# Mutating a nanobody against thymidylate kinase

The target is thymidylate kinase from the Patescibacteria group, and the sequence shown may be one domain of the protein.

Target sequence: MKNPYRGKFIVIEGIDGAGGETQSTLLFNFFKKEKISVERLTYPDYKEPIGRLIHEFLHKKYEFSPSTQFLLYLTDFLKDKEKIKKWLKEGKIVISDRYFTSTLAYQCLRGFSPEKALKIAKLLELPRPDLIIYLKVSPEISMKRKYKEKRNLDRNEKDKKFLGQLVKLYKETLIKNSVFGKWVIIDGEKPIPIVFEEIKKNL

Starting nanobody (VHH, 116 residues): QVQLQESGGGLVQPGGSLRLSCAASGDLSDIISVGWYRQSPGKQRELVATIFRKGFAVHVYSVKGRFTISRENAKNAWYLQMNSLKPEDTGVYYCHAERSGGGESWGQGTQVTVSS

Here is the predicted structure of the unmutated complex.
């Protein structure tokens, strides 16, 4: 039986525009308001040096091999490994807007070996989520939402074919095979409060 | 509709223990979470602990390590084990169910008094 005071690590996943930022913020604020210990992470961590380099890659300032891309994203998560472990040991809820599960989807679609990715994550003892919530949206809705939110879309956000392949990879490989943790699918095209209610139903 | 009935409250000395029970009846299919709120004298009702439909349990900072929420699916019952009780834990404890669509159900409350 698990220690009932151990924290829980929840990851919110989806293609671009799926509502991950909104839903992870709502979940964080829900626990915070109720005086429950909670922390929130966002990846890529654009405020930090590794995340800034990832941002420049996403906006085509740099081109990197699949291995370099993988290592950049992995480093972005690993910088927080001990912090996440400490928070979970302290009994905190940790909510992440994206995580290594995004790297398994995006970087492996771009040619990095999923088997190598999983072996490296295991060797480095990357913390595993207790629950991965996939917010399902179509590529069409993804692109429509991102154009409303910003003018300068990155290489992934404006490539409908890539987004379509990404949706297929999430569903048919990662979710179907329970890769890296327990997944649940939630219809991310519903109104924001309905999506949030469905998240809570799956906790 | 969901009906909730609490039991297990009482008078206890500081450092003592109590176990609250909440029995649920009616249509439980839309429950999102079941938990405990308390209302101390002169204060607003506040969350103590809740357990979500698939078993994720959370406790507020002030009771973590002392109180444990649990669930017995076979009986449609939820429990709050309260250890190391302090005078500031005194209040009326309410069982609460959050339902789909913003619905809520409350029990009538059970008094917990921690005093020498």
């Amino acid at each position: 039986m698990k220690n009932p005071y151990r924290g829980k690590f929840i990851v919110i996943e989806g293609i671009d525009g799926a509502g991950g930022e909104t839903q992870s913020t709502l979940l964080f604020n829900f626990f915070k308001k109720e005086k429950i210990s909670v922390e929130r992470l966002t990846y890529p961590d654009y405020k930090e040096p590794i995340g800034r380099l990832i941002h420049e890659f996403l906006h085509k300032k740099y081109e990197f091999s699949p291995s370099t891309q993988f290592l950049l994203y992995l480093t972005d998560f690993l910088k927080d490994k001990e912090k996440i472990k400490k928070w979970l040991k302290e009994g905190k809820i940790v909510i992440s807007d994206r995580y290594f599960t995004s790297t398994l989807a995006y970087q492996c679609l771009r040619g990095f070996s999923p088997e190598k990715a999983l072996k490296i994550a295991k060797l480095l003892e990357l913390p595993r989520p207790d629950l991965i919530i996939y917010l399902k949206v179509s590529p069409e809705i993804s692109m429509k939402r991102k154009y409303k939110e910003k003018r300068n879309l990155d290489r992934n956000e404006k490539d409908k074919k890539f987004l379509g392949q990404l949706v297929k990879l999430y569903k048919e490989t990662l979710i179907k095979n329970s890769v890296f943790g327990k997944w649940v699918i939630i219809d991310g095209e519903k109104p924001i409060p309905i999506v949030f209610e469905e998240i809570k139903k799956n906790l | 509709q969901v009906q909730l009935q609490e039991s297990g409250g009482g008078l206890v000395q500081p450092g003592g223990s109590l176990r609250l029970s909440c029995a649920a009846s009616g249509d439980l299919s839309d429950i999102i979470s079941v938990g405990w709120y308390r209302q101390s004298p002169g204060k607003q009702r506040e969350l103590v602990a809740t357990i979500f439909r698939k078993g994720f349990a959370v406790h507020v900072y002030s009771v973590k390590g002392r109180f444990t929420i649990s669930r017995e699916n076979a009986k449609n019952a939820w429990y709050l084990q309260m250890n190391s009780l302090k005078p500031e834990d005194t209040g009326v404890y309410y069982c609460h169910a959050e339902r789909s669509g913003g619905g809520e159900s409350w029990g009538q409350g059970t008094q917990v008094t921690v005093s020498s």

Residues are numbered sequentially along each chain, so nanobody positions do not follow an antibody numbering scheme. Every structure and binding verdict here comes from computation rather than experiment.

The site has a charged part and a largely hydrophobic part. The target's last helix presents E197, K200 and K201 to the nanobody's CDR1 and CDR3. Beside it, the target's F30, F31, I36, I93 and C-terminal L203 meet CDR2. The nanobody's framework also reaches the target's loops at Y5, K35 and G91.

Each design adds one or two mutations to the running best, which is initially the starting nanobody, and is compared with it.

## 1. G101S in CDR3

With G101S, the design ranks far worse than the starting nanobody, which remains the running best.

The backbone of nanobody G101 hydrogen bonds to target E197. With serine, the model cannot place the nanobody reliably, so there are no new contacts to examine. Glycine allows close approaches and backbone angles that other residues find difficult, and the loop may need that freedom.

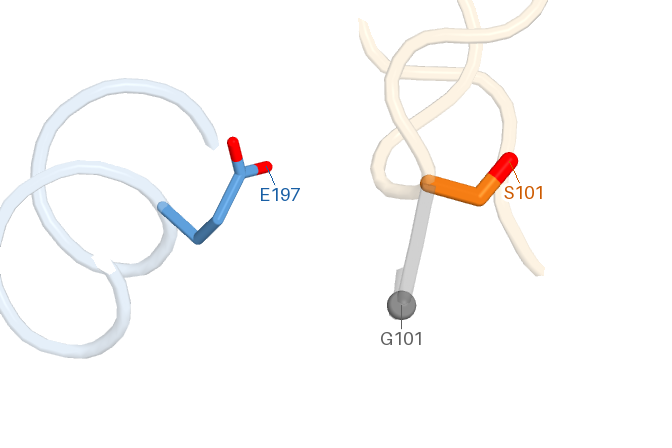
G101S is shown by target E197, with the old side chain in gray, the new one in orange and target residues in blue. Here and below, any dashes link polar atoms that lie close in one sampled model; a bond that most other predictions lack is treated as absent in the text.

## 2. S100M in CDR3

S100M makes the nanobody more likely to bind, by the model, and this design becomes the running best.

Serine hydrogen bonds to target K201, whereas methionine lies against E197, E198 and K201. These residues have charged tips but hydrocarbon stems, which a long, flexible, nonpolar side chain can cover. Nanobody G102 also gains a backbone hydrogen bond to E197, and K54 now touches target L203, although F56 loses target I10. Broader packing along the helix probably outweighs the serine's lost bond.

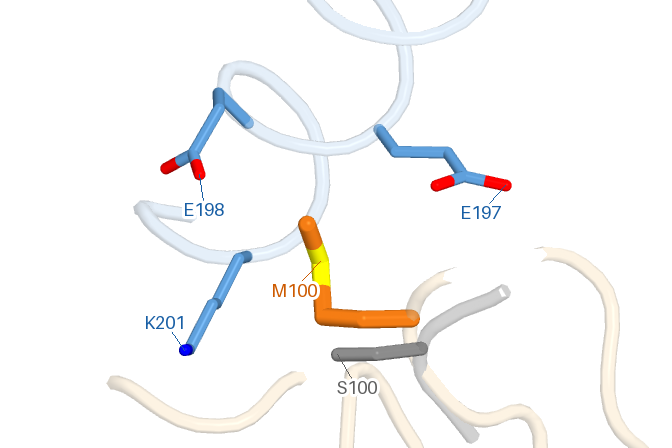
S100M is shown with target E197, E198 and K201.

## 3. R53P and F56I in CDR2

Together, R53P and F56I are predicted to weaken binding, and neither is kept.

Proline rests against target K201, as arginine does. Isoleucine keeps phenylalanine's contacts with target K8 and L203, trades I93 for I10, and adds a backbone hydrogen bond to L203. Nanobody V58 gains target F31 and I93.

However, nanobody K54 loses its hydrogen bond to target N202, H59 leaves Y5, and Y61 loses its backbone bond to K35. Rigid proline or beta-branched isoleucine could be shifting the loop, but this design cannot separate their effects.

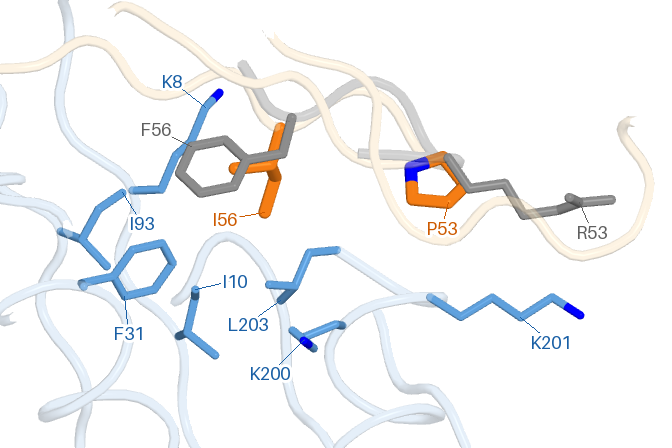
R53P and F56I are shown with target residues including K8, I10, I93, K201 and L203.

## 4. I32E in CDR1

The I32E design is far less likely to bind, by the model, and is set aside.

Nanobody I32 nestles against target E197, K200 and K201. Glutamate might seem a good partner for the lysines, yet no dependable pose emerges. The likely problem is that it replaces hydrophobic packing with a charge that must shed water and sit near E197.

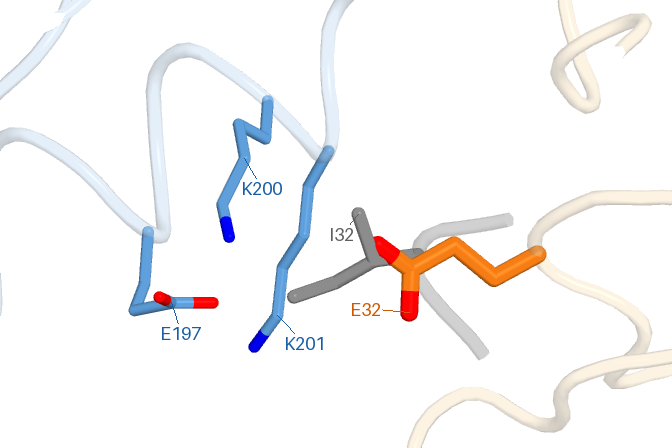
I32E is shown with target E197, K200 and K201.

## 5. F56L in CDR2

F56L ranks better and joins S100M in the running best.

Leucine touches the same target residues as phenylalanine: K8, I93 and L203. The added contact is nearby, where nanobody V58 now reaches target I93. A smaller side chain that is still hydrophobic may let this stretch of CDR2 settle more snugly. V58 also reaches I93 in design 3, so that contact alone does not guarantee a gain.

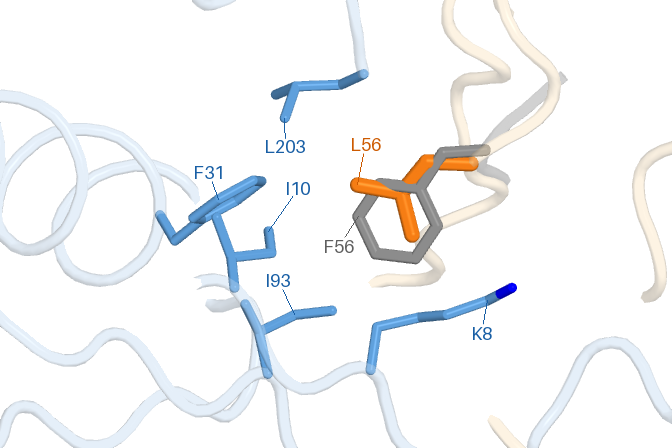
F56L is shown with target K8, I10, F31, I93 and L203.

## 6. G102L in CDR3

Predicted binding is weaker with G102L, so the running best keeps its glycine.

Either residue at this position hydrogen bonds to target E197 through its backbone, and the leucine side chain finds no partner. Elsewhere, nanobody L47 gains target I36. These contacts do not explain the decline, though the loop may lose useful flexibility.

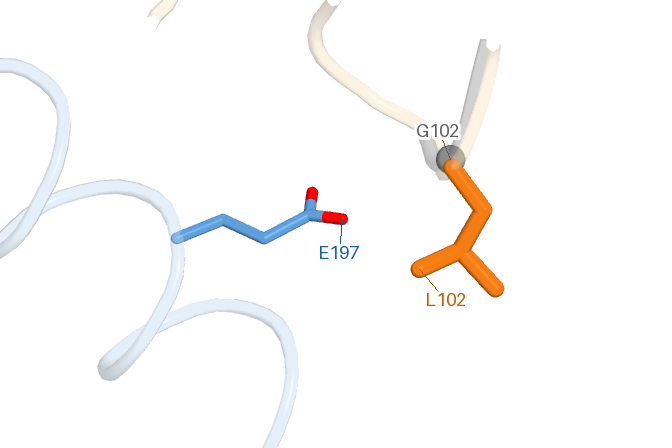
G102L is shown with target E197.

## 7. A57L in CDR2

A57L ranks far worse than the running best and is dropped.

Alanine only grazes target P4. Leucine presses against both M1 and P4, and nanobody L56 gains a backbone hydrogen bond to target L203. Nothing in these contacts accounts for so large a fall, a reminder that touching more of the target need not improve a design.

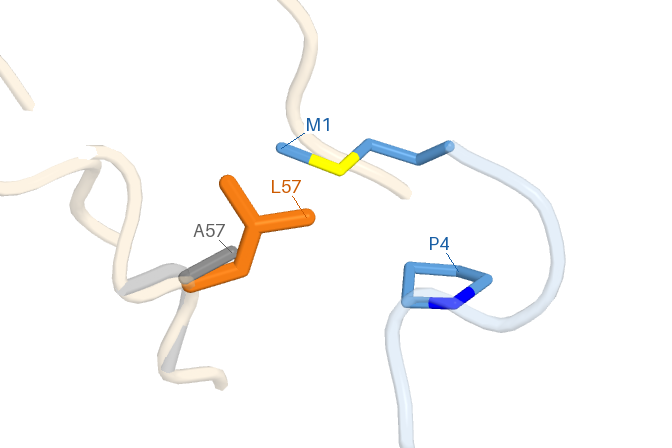
A57L is shown with target M1 and P4.

## 8. G101S in CDR3

G101S, now added to a nanobody carrying S100M and F56L, is predicted to bind much more weakly. The running best is unchanged.

This time there is a pose to inspect. Glycine's backbone hydrogen bond to target E197 disappears, and serine hardly reaches that residue. Nanobody I32 loses target K201, while K54 and G55 lose their backbone bonds to L203, although L56 gains one. Together with design 1, this suggests that even a small side chain at 101 disturbs how the nanobody sits on the helix.

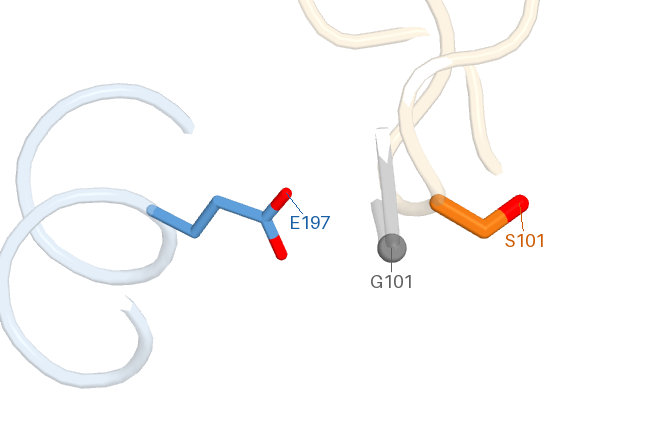
G101S is shown with target E197.

## 9. R53S and K54G in CDR2

The model predicts tighter binding for R53S with K54G, and both mutations enter the running best.

Serine keeps arginine's contact with target K201. Lysine at 54 touches target N202 and L203 and hydrogen bonds to both. Glycine gives these up for a backbone hydrogen bond with K201, while nanobody L56 gains one with L203.

The pair removes positive charge beside a lysine-rich stretch of the target, which may ease repulsion, and glycine may help the backbone align with the end of the target chain. Neither mutation is tested alone, so the credit belongs to the pair.

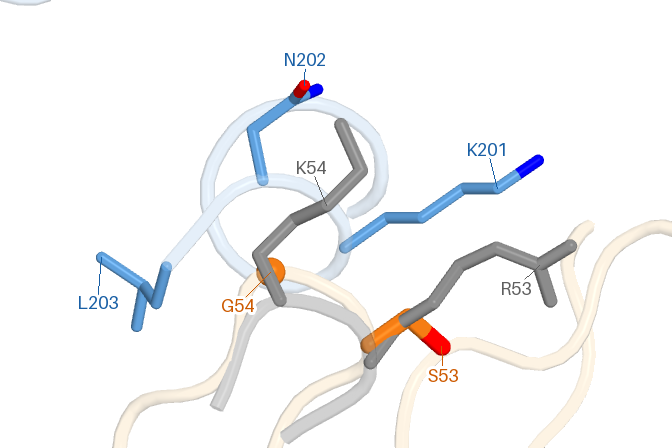
R53S and K54G are shown with target K201, N202 and L203.

## 10. D30Q in CDR1

D30Q leaves the ranking about the same and is not adopted.

Nanobody D30 forms a salt bridge with target K201, whereas neutral glutamine only brushes it. The bridge apparently contributes little, as is common for charge pairs that compete with water.

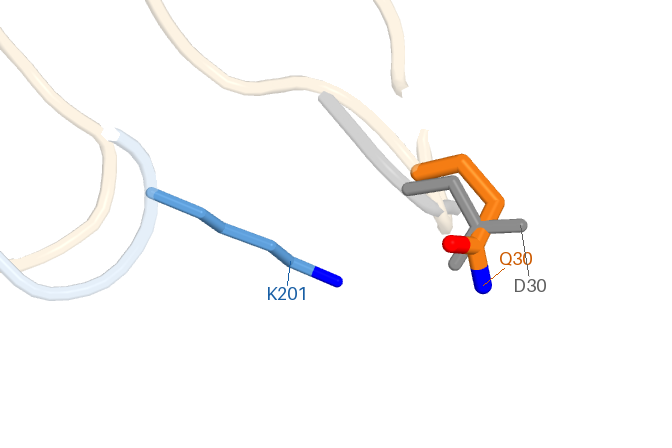
D30Q is shown with target K201.

## 11. D30E in CDR1

With D30E, predicted binding is essentially unchanged, and the running best retains aspartate.

Glutamate is longer but preserves the salt bridge to target K201. Taken with design 10, this suggests that nanobody position 30 tolerates modest changes in both length and charge.

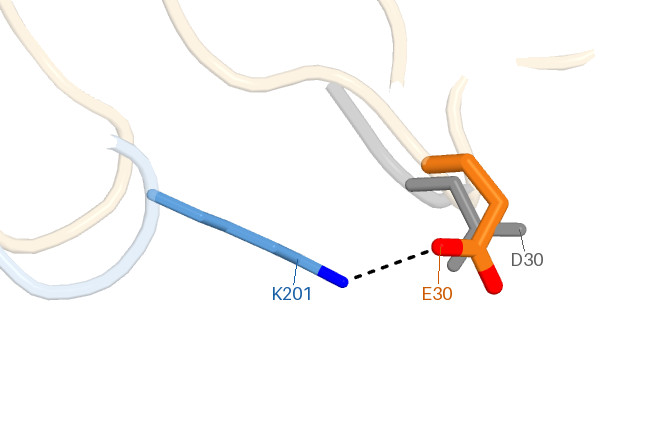
D30E is shown with target K201.

## 12. G55Y in CDR2

G55Y makes binding less likely, by the model, and is not carried forward.

Tyrosine retains glycine's backbone hydrogen bond with target L203, but its ring adds no packing. Nanobody L56 loses target I93, and framework residues F67 and T68 lose their hydrogen bonds to target Y5. Accommodating the bulky residue may tilt the nanobody enough to loosen these other contacts.

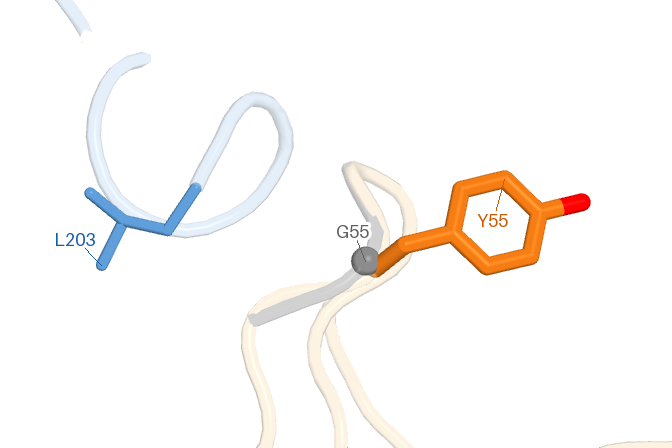
G55Y is shown with target L203.

## 13. F52T and L56I in CDR2

Combining F52T with L56I gives a design that ranks far worse, and the running best stands.

Nanobody F52 lies against target F30, F31, K200 and L203, while L56 covers K8, I93 and L203. The variant has no trustworthy pose. Small, polar threonine is unlikely to fill the space of an aromatic ring, but isoleucine could share the blame, since it also appears in the lower-ranked design 3.

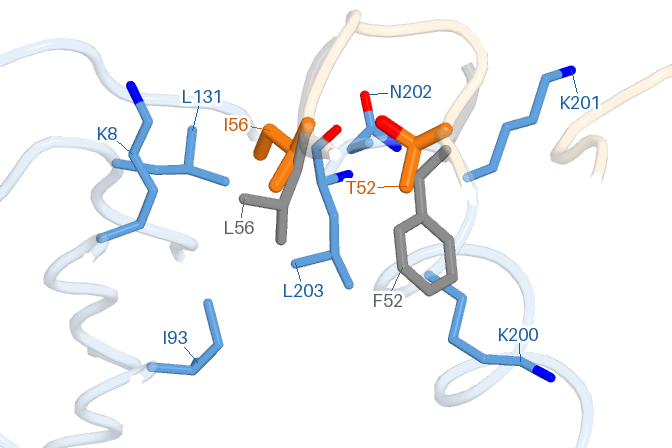
F52T and L56I, laid onto the earlier design's pose, are shown with target residues including K8, I93, K200 and L203.

## 14. I32D in CDR1 and L56Y in CDR2

A nanobody with I32D and L56Y is predicted to bind far more weakly, so both mutations are discarded.

The model finds no convincing arrangement to replace I32's packing on target E197, K200 and K201, or L56's on K8, I93 and L203. Aspartate brings the same charge as the glutamate of design 4, and tyrosine puts a large ring where leucine outranks phenylalanine. Either could be harmful, and their shares are unknown.

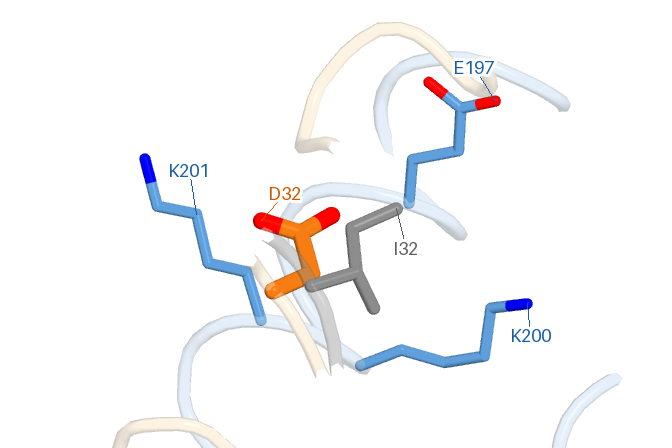
I32D, laid onto the earlier design's pose, is shown with target E197, K200 and K201.

## 15. S53D in CDR2 and E98Y in CDR3

S53D plus E98Y ranks far worse and does not replace the running best.

Aspartate keeps serine's contact with target K201 and adds a salt bridge to it, and nanobody I31 gains a backbone hydrogen bond to the same lysine. Tyrosine removes E98's like-charge approach to target E197, but also its salt bridge with K200, and makes only glancing contact with either. Nanobody F67 and T68 lose their bonds to target Y5. Losing the K200 bridge is a plausible cause, though the two mutations are not tested separately.

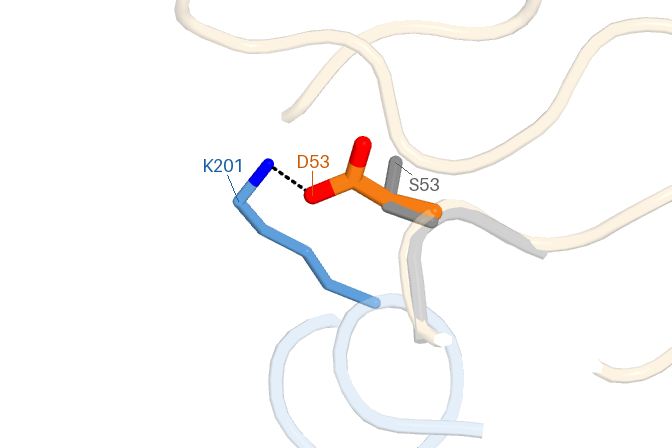
S53D is shown with target K201.

## The final design

The overall best is design 9, which carries R53S, K54G, F56L and S100M. It ranks far better than the starting nanobody, and its interface is predicted with confidence.

Final sequence: QVQLQESGGGLVQPGGSLRLSCAASGDLSDIISVGWYRQSPGKQRELVATIFSGGLAVHVYSVKGRFTISRENAKNAWYLQMNSLKPEDTGVYYCHAERMGGGESWGQGTQVTVSS

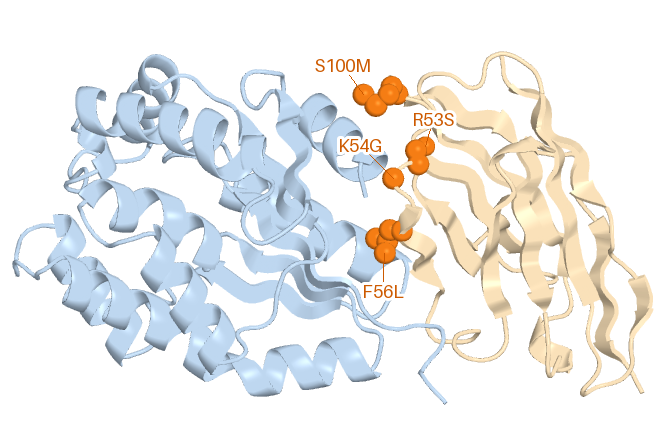
The whole final complex shows the target in pale blue, the nanobody in pale orange and the side chains that differ from the start as orange spheres.

## What this target wants from a binder

Along the target's E197–K201 helix, the predictions favor nonpolar packing on the stems of charged residues, supplied by nanobody I32 and M100. They also favor glycines at 101 and 102, whose backbones bond to E197. E98 is worth keeping for its bridge to K200, though its role is not isolated, while position 30 accepts aspartate, glutamate or glutamine.

At the target's hydrophobic patch, the favored design uses nanobody F52, L56 and V58, with leucine preferred to phenylalanine at 56. Small, uncharged residues at 53 to 55 accompany backbone bonding to the target's C-terminal end, and the framework holds on to target Y5, K35 and G91.

The predictions argue against an acid at nanobody position 32, serine at 101, and bulky side chains at 55, 57 or 102. They also caution against judging a mutation by one new contact, because its effects can reach across the whole interface.